# A helical minibinder for a Nealsonbacteria NYN domain protein

The surface covered by this binder is made of several helices and neighbouring loops, with aromatic and aliphatic side chains lying among charged ones. It belongs to an NYN domain-containing protein from a Candidatus Nealsonbacteria bacterium.

Target sequence: MKYLLLLYLIQPYIDVFIGEEPPDVKKKFAALYKKIVRERYPGFQVVCVFFSKPSEKKEPDLSQKWDIFSLEESYTIEACGVTFADHCDNQTYPKENDILELCPGPIDELIVSGFHFSDCVEKIAKFAHKQGIQVFVDEDLTELFFYGIKMGVPISREASIRRTKKLFRESLLLDFVRENRKGRPWLVQL

Starting binder, 66 residues: GRRTMTKARKRAILNELEGIFQRLARRYYRLYASGSEGAEEKMRAIRKAQRVVQRRMDAVLEIPIR

Predicted starting complex, target first:
């Protein structure tokens, strides 16, 4: 089965990136994010991962959910096994394998997204890659989304990959970016 | 004339500003997770500081590389 992991779409993370925006702009961001999830990944099982409730580690703490991002009935909603307070106070992370096990059955392809590109997203993508899973990070669906909206975020996966390659070829940091990505095959390669 | 900046200098300044932004973000998250009385006021103050840092990053991004 093909899975799209949406990691930790929670209000405090959203606040940091778009908290200063007008309400109508915030709604447009959530609608575009949702449209990309729906239209770029038809046929993928969407798995939304949240931090756990303090009272029950298998129950997701949905009180923290990005308030205007609606959860579809087709999404599976899971807890990572770690509370947000423990993560913040003690730098506690769930074991990567515990996250992958939230995707039941054989994983034919894994798309990792959400928060944060250089933190939990990378940890899961790296671990999945080491397990031999075909894994890719959707950079447009990480916190980088909020920086990228001004430059246009294409809906299709193929167009997104082409845009990313073009941006890096035109970047004055091209050599650094290309070298950094060689060690990270779950990212778009130049 | 127009102000310019080396590639290495621009990268160093942006990395420093990003570090400040991320330290403020971690404090924001801890306050949110704590739910303690007065956390919301402190959280608003942090967002105000982050807005200043973001404006500085935006200004540096506009400086052309020489």
């Amino acid at each position: 089965m093909k899975y799209l992991l949406l990691l930790y779409l929670i209000q405090p993370y959203i606040d940091v990136f778009i908290g200063e925006e007008p309400p109508d702009v915030k709604k447009k961001f959530a609608a575009l994010y949702k449209k990309i999830v729906r239209e770029r990944y038809p046929g993928f099982q969407v798995v939304c991962v949240f931090f756990s409730k303090p009272s029950e580690k298998k129950e997701p703490d949905l009180s923290q959910k990005w308030d205007i991002f609606s959860l579809e009935e087709s999404y599976t909603i899971e807890a990572c096994g770690v509370t947000f307070a423990d993560h913040c106070d003690n730098q506690t992370y769930p074991k990567e394998n515990d996250i992958l096990e939230l995707c039941p059955g054989p994983i034919d392809e894994l798309i990792v997204s959400g928060f944060h590109f250089s933190d939990c997203v990378e940890k899961i993508a790296k671990f999945a890659h080491k397990q031999g899973i075909q894994v890719f990070v959707d950079e447009d669906l990480t916190e980088l989304f909020f920086y990228g909206i001004k430059m246009g975020v294409p809906i299709s996966r193929e167009a997104s990959i082409r845009r990313t390659k073009k941006l890096f070829r035109e970047s004055l940091l091209l050599d650094f970016v290309r070298e950094n990505r060689k060690g990270r095959p779950w990212l778009v390669q130049l | 004339g127009r102000r310019t900046m080396t590639k290495a200098r621009k990268r160093a300044i942006l990395n420093e500003l990003e570090g400040i932004f991320q330290r403020l973000a971690r404090r924001y998250y801890r306050l949110y997770a704590s739910g303690s009385e007065g956390a919301e006021e402190k959280m608003r103050a942090i967002r105000k500081a982050q807005r200043v840092v973001q404006r500085r990053m935006d200004a540096v991004l506009e400086i052309p590389i020489r």

All structures, and the consequences of every replacement, were predicted computationally rather than measured.

At the start, the binder's first helix laid Phe21, Ala25, Tyr28, Tyr29, Tyr32 and Ala33 over the patch around target Pro12, Val16 and Phe84. Arg47 reached the target from the second helix. Each trial began from the best design so far.

## Trial 1: Phe21Tyr and Tyr28Asn

In the first helix, Phe21 rested on target Val16, while Tyr28 covered target Pro12, Asp15 and Val16 and hydrogen-bonded to the aspartate. The variant ranked far worse and could not be placed reliably. Asparagine probably lacked the reach and surface of the ring, though the added hydroxyl at position 21 may also have mattered.

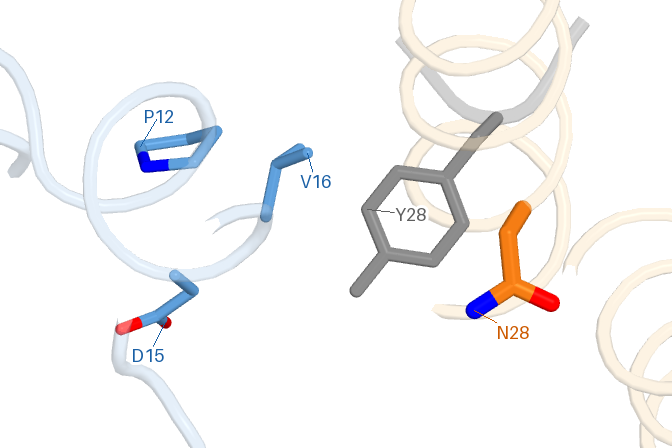
Tyr28Asn beside target Pro12, Asp15 and Val16, with the old side chain gray, the new one orange and target residues blue. Here and below, any dashes link polar atoms that lie close in one sampled model; a bond that most other predictions lack is treated as absent in the text.

## Trial 2: Arg11Lys and Arg30Glu

These first-helix arginines lay against target Phe176 and Cys88, respectively. Replacing them left the ranking about level, and the starting design was kept. The binder shifted: Lys11 found no lasting partner, Glu30 only grazed Cys88, and Ile65 left target Leu172. Those contacts apparently contributed little.

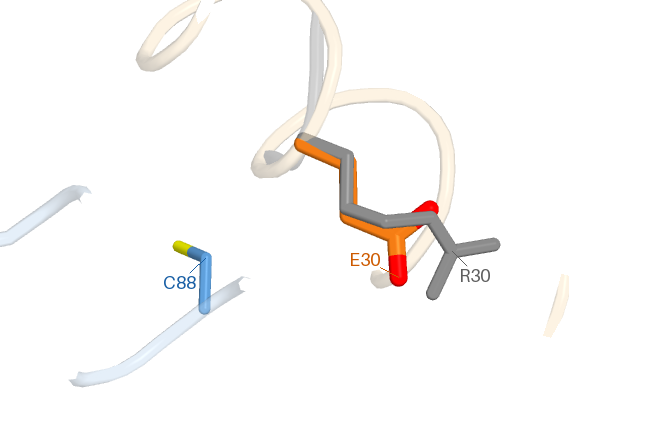
Arg30Glu near target Cys88, with the old binder superimposed on the new pose.

## Trial 3: Tyr28Ala and Ala33Gly

Tyr28 spanned target Pro12, Asp15 and Val16, and Ala33 sat against target Phe84 and Ala85. Trimming both was predicted to weaken binding greatly, and no dependable complex emerged. Lost nonpolar surface and the missing tyrosine hydrogen bond were likely causes, and glycine may also have loosened the helix.

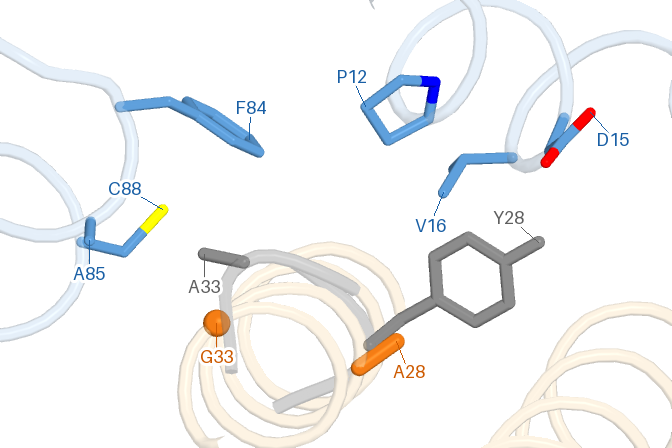
Tyr28Ala and Ala33Gly, overlaid on the earlier pose, with target Pro12, Asp15, Val16, Phe84 and Ala85.

## Trial 4: Ala33Lys and Arg47Met

Ala33 faced target Phe84 and Ala85, while Arg47 hydrogen-bonded to the backbone of target Asp15 and Val16. This design was expected to be a much weaker binder, and its position was uncertain. Methionine cannot donate those hydrogen bonds, and lysine may have suited the nonpolar patch poorly.

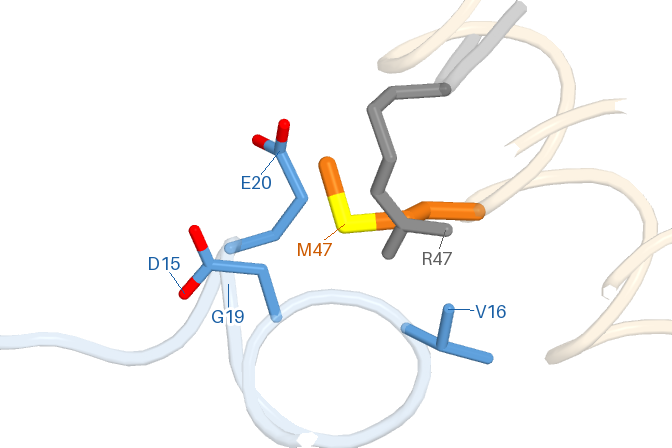
Arg47Met beside target Asp15, Val16, Gly19 and Glu20.

## Trial 5: Gln54Arg, Arg55Tyr and Asp58Phe

On the second helix, Gln54 brushed target Tyr147, while Arg55 and Asp58 had no consistent partners. Together the replacements were predicted to improve binding, and all were carried forward.

In a shifted pose, Arg54 lay on target Phe17 and hydrogen-bonded to the backbone of target Phe146. Tyr55 hydrogen-bonded to target Glu21 and, like Phe58, leaned on target Lys150. Binder Glu18 also gained a hydrogen bond to target Tyr147. The benefit plausibly came from engaging an underused stretch of helix, though no single replacement could be credited.

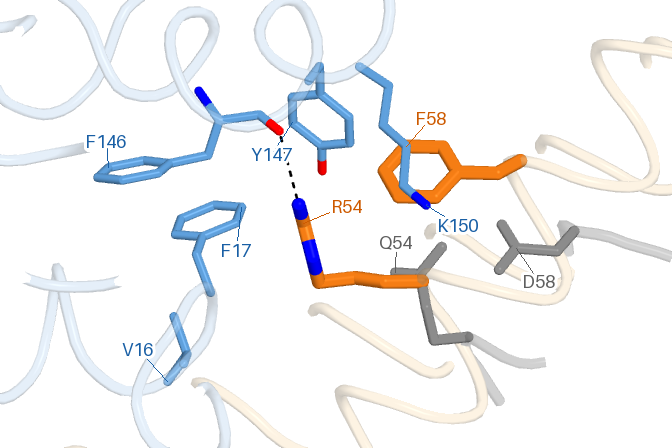
Gln54Arg and Asp58Phe among target Phe17, Phe146, Tyr147 and Lys150.

## Trial 6: Glu18Asp, Arg47Tyr and Phe58Asp

Glu18 bonded to target Tyr147, Arg47 now formed a salt bridge with target Glu20, and Phe58 touched target Lys150. The combination ranked far below the best design so far, with no well-defined binding mode. Tyrosine could not preserve the charge pairing, and the short aspartates may have fallen out of reach of the former partners.

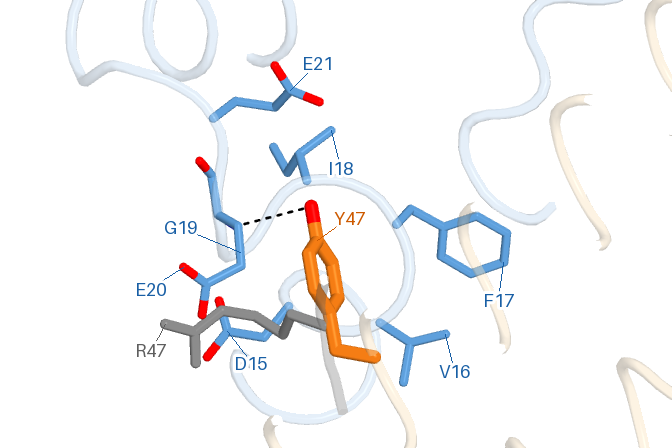
Arg47Tyr near target Asp15, Gly19, Glu20 and Glu21.

## Trial 7: Arg11Leu and Tyr29Trp

Arg11 only skimmed target Phe176, whereas Tyr29 nestled among target Pro12, Tyr13, Val16 and Phe84. The pair was predicted to impair binding severely, leaving no trustworthy pose. Since Arg11 contributed little contact, the likelier explanation was that tryptophan's larger ring did not fit.

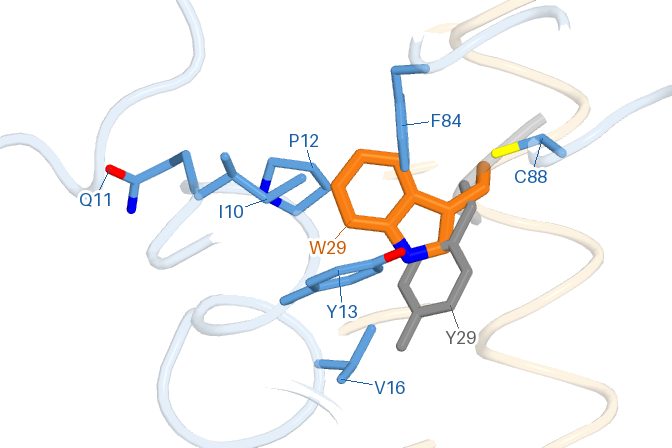
Tyr29Trp, overlaid on the earlier pose, amid target Pro12, Tyr13, Val16 and Phe84.

## Trial 8: Gln50Leu and Leu61Glu

In the second helix, Gln50 touched target Val16 and Leu61 had no regular contact. This variant ranked better and became the best design so far.

Leu50 kept the Val16 contact, and Glu61 hydrogen-bonded to target Ser171. Binder Ala25 also settled against Val16, and Tyr55 against target Glu21. Each replacement seemed to match its surroundings better, one nonpolar and the other polar, but their contributions were not separated.

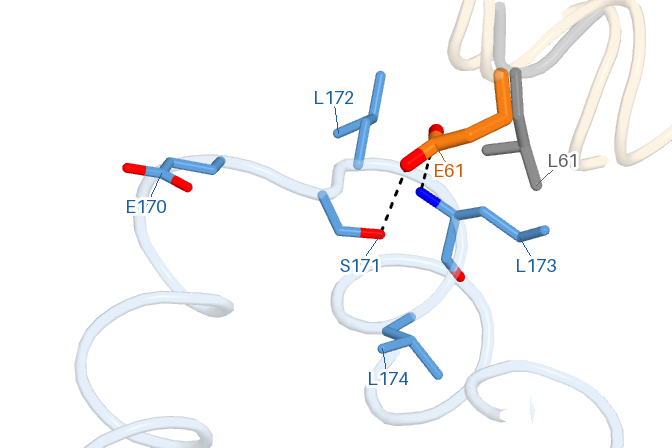
Leu61Glu beside target Glu170, Ser171 and Leu172.

## Trial 9: Tyr32Leu, Leu50Met and Tyr55Leu

Tyr32 lay against target Pro12, Gln64 and Phe84, Leu50 met target Val16, and Tyr55 bonded to target Glu21. Predicted binding weakened sharply, and the binder had no reliable placement. Leucine offers neither a flat ring nor a hydroxyl, which may have hurt at either tyrosine site; methionine's part was unclear.

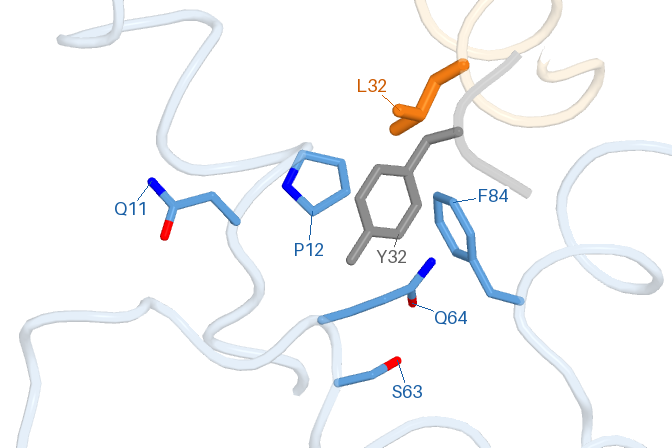
Tyr32Leu with target Pro12, Gln64 and Phe84.

## Trial 10: Lys7Glu, Ala25Tyr and Phe58Tyr

Lys7 contacted target Leu172, Ala25 target Val16, and Phe58, by now, target Tyr147. The resulting design ranked much worse.

Glu7 stayed on Leu172, Tyr25 reached target Tyr13, Phe84 and Cys88, and Tyr58 hydrogen-bonded to target Glu143. However, the binder moved, pulling its Phe21 off target Val16 and Phe17 and breaking Glu18's hydrogen bond. Bulk at position 25 may have levered the first helix out of place.

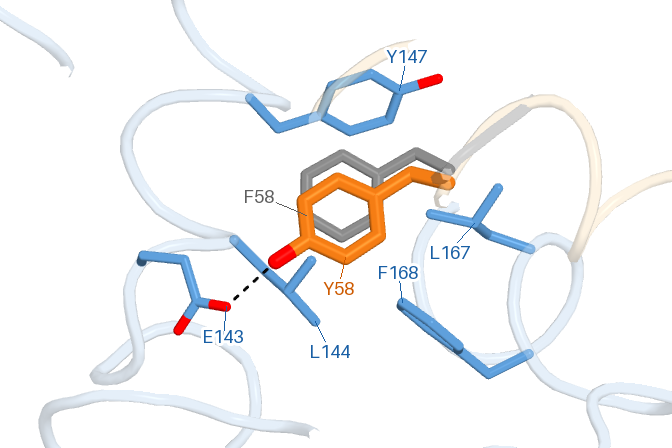
Phe58Tyr near target Glu143, Leu144 and Tyr147, with the old binder superimposed on the new pose.

## Trial 11: Asn15Asp, Tyr28Ser and Arg47Ser

Binder Asn15 lightly touched target Asn180, Tyr28 bonded to target Asp15, and Arg47 paired with target Glu20. A far weaker binder was predicted, without a credible pose. The serines were probably too short to replace either the ring's packing or the salt bridge.

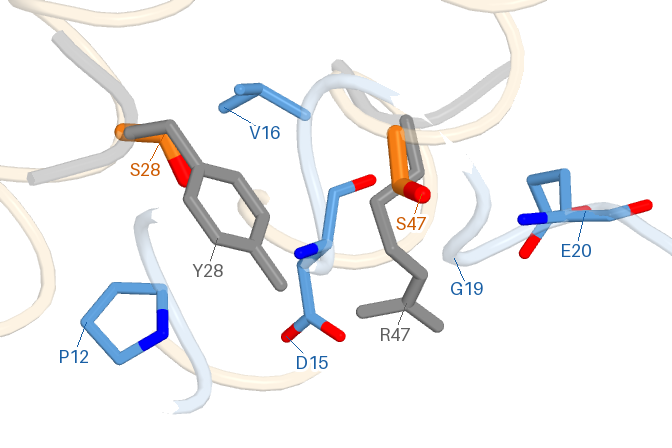
Arg47Ser and Tyr28Ser, overlaid on the earlier pose, with target Pro12, Asp15, Val16 and Glu20.

## Trial 12: Gly19Arg, Phe21Tyr and Tyr32Arg

Binder Gly19 had no stable contact, Phe21 covered target Val16 and Phe17, and Tyr32 met target Pro12, Gln64 and Phe84. The ranking fell steeply, and the binder adopted a different pose.

Arg32 formed a salt bridge with target Asp15 but lacked the Phe84 contact, Tyr21 made only glancing contacts, and Arg19 remained unengaged. A new charge pair apparently could not make up for lost aromatic packing.

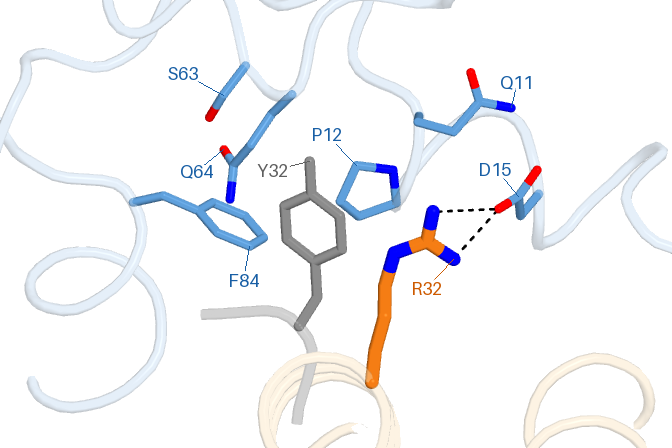
Tyr32Arg among target Gln11, Pro12, Asp15 and Phe84.

## Trial 13: Arg54Ser, Glu61Pro and Glu62Ile

Arg54 engaged target Phe17, Glu21 and Phe146, Glu61 bonded to target Ser171, and Glu62 paired with target Lys150. These replacements were predicted to impair binding heavily.

Ser54 scarcely reached Phe17, while Pro61 and Ile62 held no contacts. The pose shifted, costing binder Glu18 and Tyr28 their hydrogen bonds. Lost salt bridges and proline's tendency to disrupt helices were both plausible causes.

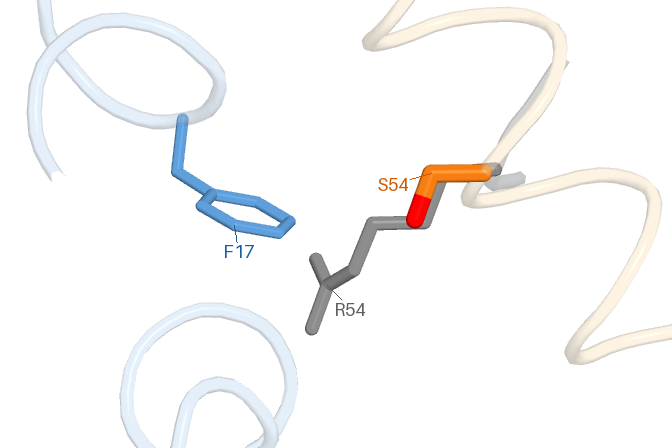
Arg54Ser beside target Phe17, with the old binder superimposed on the new pose.

## Trial 14: Tyr29Glu and Arg54Ser

Tyr29 occupied the site between target Pro12, Tyr13, Val16 and Phe84, and Arg54 lay across target Phe17. This pair ranked far worse.

In the displaced binder, Glu29 hydrogen-bonded to Tyr13 but missed Pro12 and Val16, and Ser54 met target Tyr147. A carboxylate was probably costly in so nonpolar a site, although the serine may have shared the blame.

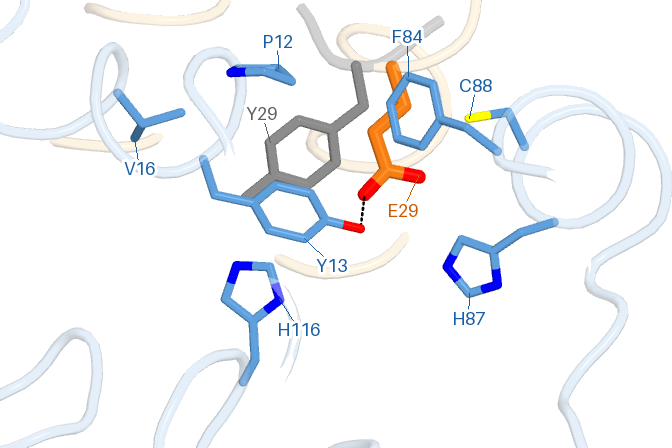
Tyr29Glu amid target Pro12, Tyr13, Val16, Phe84 and Cys88.

## Trial 15: Tyr29Val, Ala33Ile and Arg47Glu

Tyr29 and Ala33 both touched target Phe84, and Arg47 lay by target Asp15 and Glu20. The variant was expected to bind much more weakly and had no convincing placement. Valine likely underfilled the tyrosine site, while glutamate would have faced like charges. Isoleucine's effect could not be disentangled.

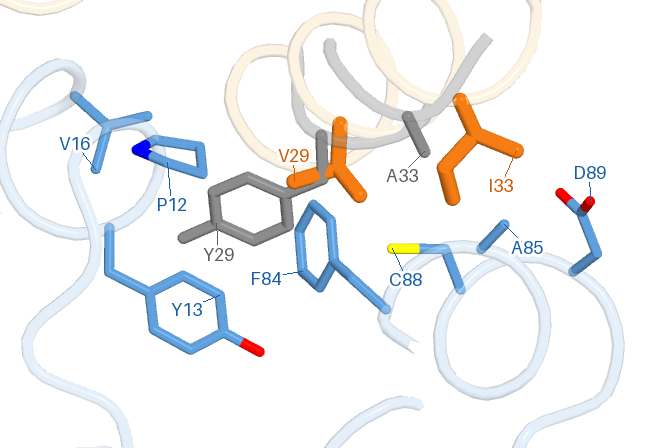
Tyr29Val and Ala33Ile, overlaid on the earlier pose, with target Tyr13, Val16, Phe84 and Ala85.

## Trial 16: Gln22Asn, Arg54Gln and Phe58Glu

Gln22 rested on target Trp186, Arg54 on target Phe17 and Phe58 on target Tyr147. Predicted binding hardly changed, and the replacements were not adopted.

Asn22 lost its contact, but Gln54 stayed on Phe17 and hydrogen-bonded to its backbone, which serine had not done. Glu58 formed a salt bridge with target Lys150, as did binder Arg11 with target Asp175. These gains may have offset the losses, including the hydrogen bonds from binder Glu18 and Tyr55.

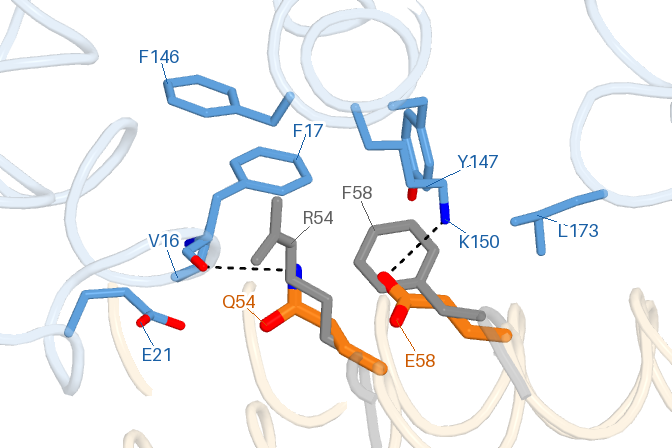
Arg54Gln and Phe58Glu among target Phe17, Glu21, Tyr147 and Lys150.

## Trial 17: Arg26Met, Ala33Val and Ile65Leu

Arg26 brushed target Trp186, Ala33 met target Phe84 and Ala85, and Ile65, in the binder's tail, grazed target Leu172. The design ranked about the same and was not kept. Met26 and Leu65 had no persistent partners, while Val33 retained alanine's contacts and added target Cys88, suggesting room for a slightly larger nonpolar group.

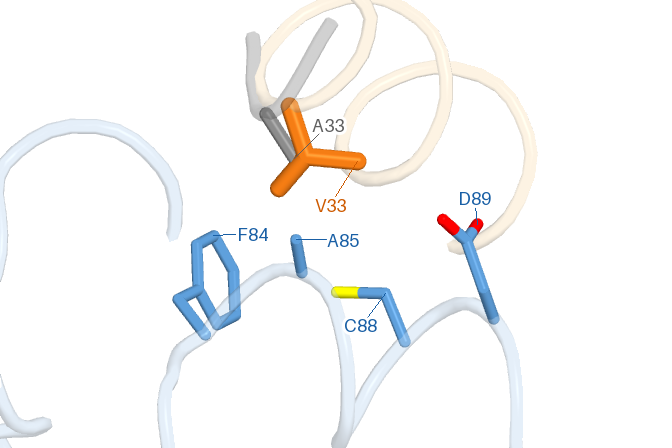
Ala33Val beside target Phe84, Ala85, Cys88 and Asp89.

## The final design: Gln50Leu, Gln54Arg, Arg55Tyr, Asp58Phe and Leu61Glu

The best design overall came from trial 8 and included the replacements from trial 5, all on the second helix. It ranked far better than the start, with a confidently predicted interface.

Final sequence: GRRTMTKARKRAILNELEGIFQRLARRYYRLYASGSEGAEEKMRAIRKALRVVRYRMFAVEEIPIR

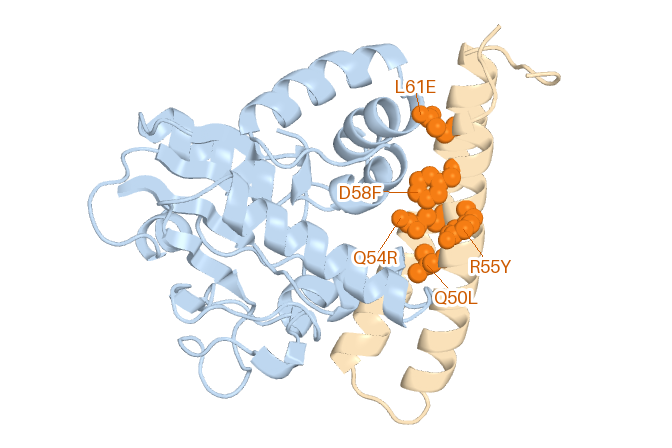
The final complex, with the target pale blue, the binder pale orange and side chains that differ from the start as orange spheres.

## What this target wants from a binder

The predictions favored an aromatic face on the binder's first helix: Phe21, Tyr28, Tyr29 and Tyr32 over the patch around target Pro12, Val16 and Phe84. Small side chains suited the positions beside them, alanine at 25 and alanine or valine at 33.

On the second helix, they favored Leu50 against target Val16, Arg47 and Arg51 facing acidic target Glu20 and Glu21, and Tyr55 bonding to Glu21. Position 54 appeared to need the reach of arginine or glutamine to cover target Phe17, and position 58 accepted phenylalanine or glutamate. Binder Glu61 and Glu62 complemented target Ser171 and Lys150.

Because replacements came in groups, these preferences remain inferences. With that caution, the predictions argued against altering the first-helix aromatics, adding bulk at 25, giving up Arg47, shortening 54 to serine or putting proline into the second helix.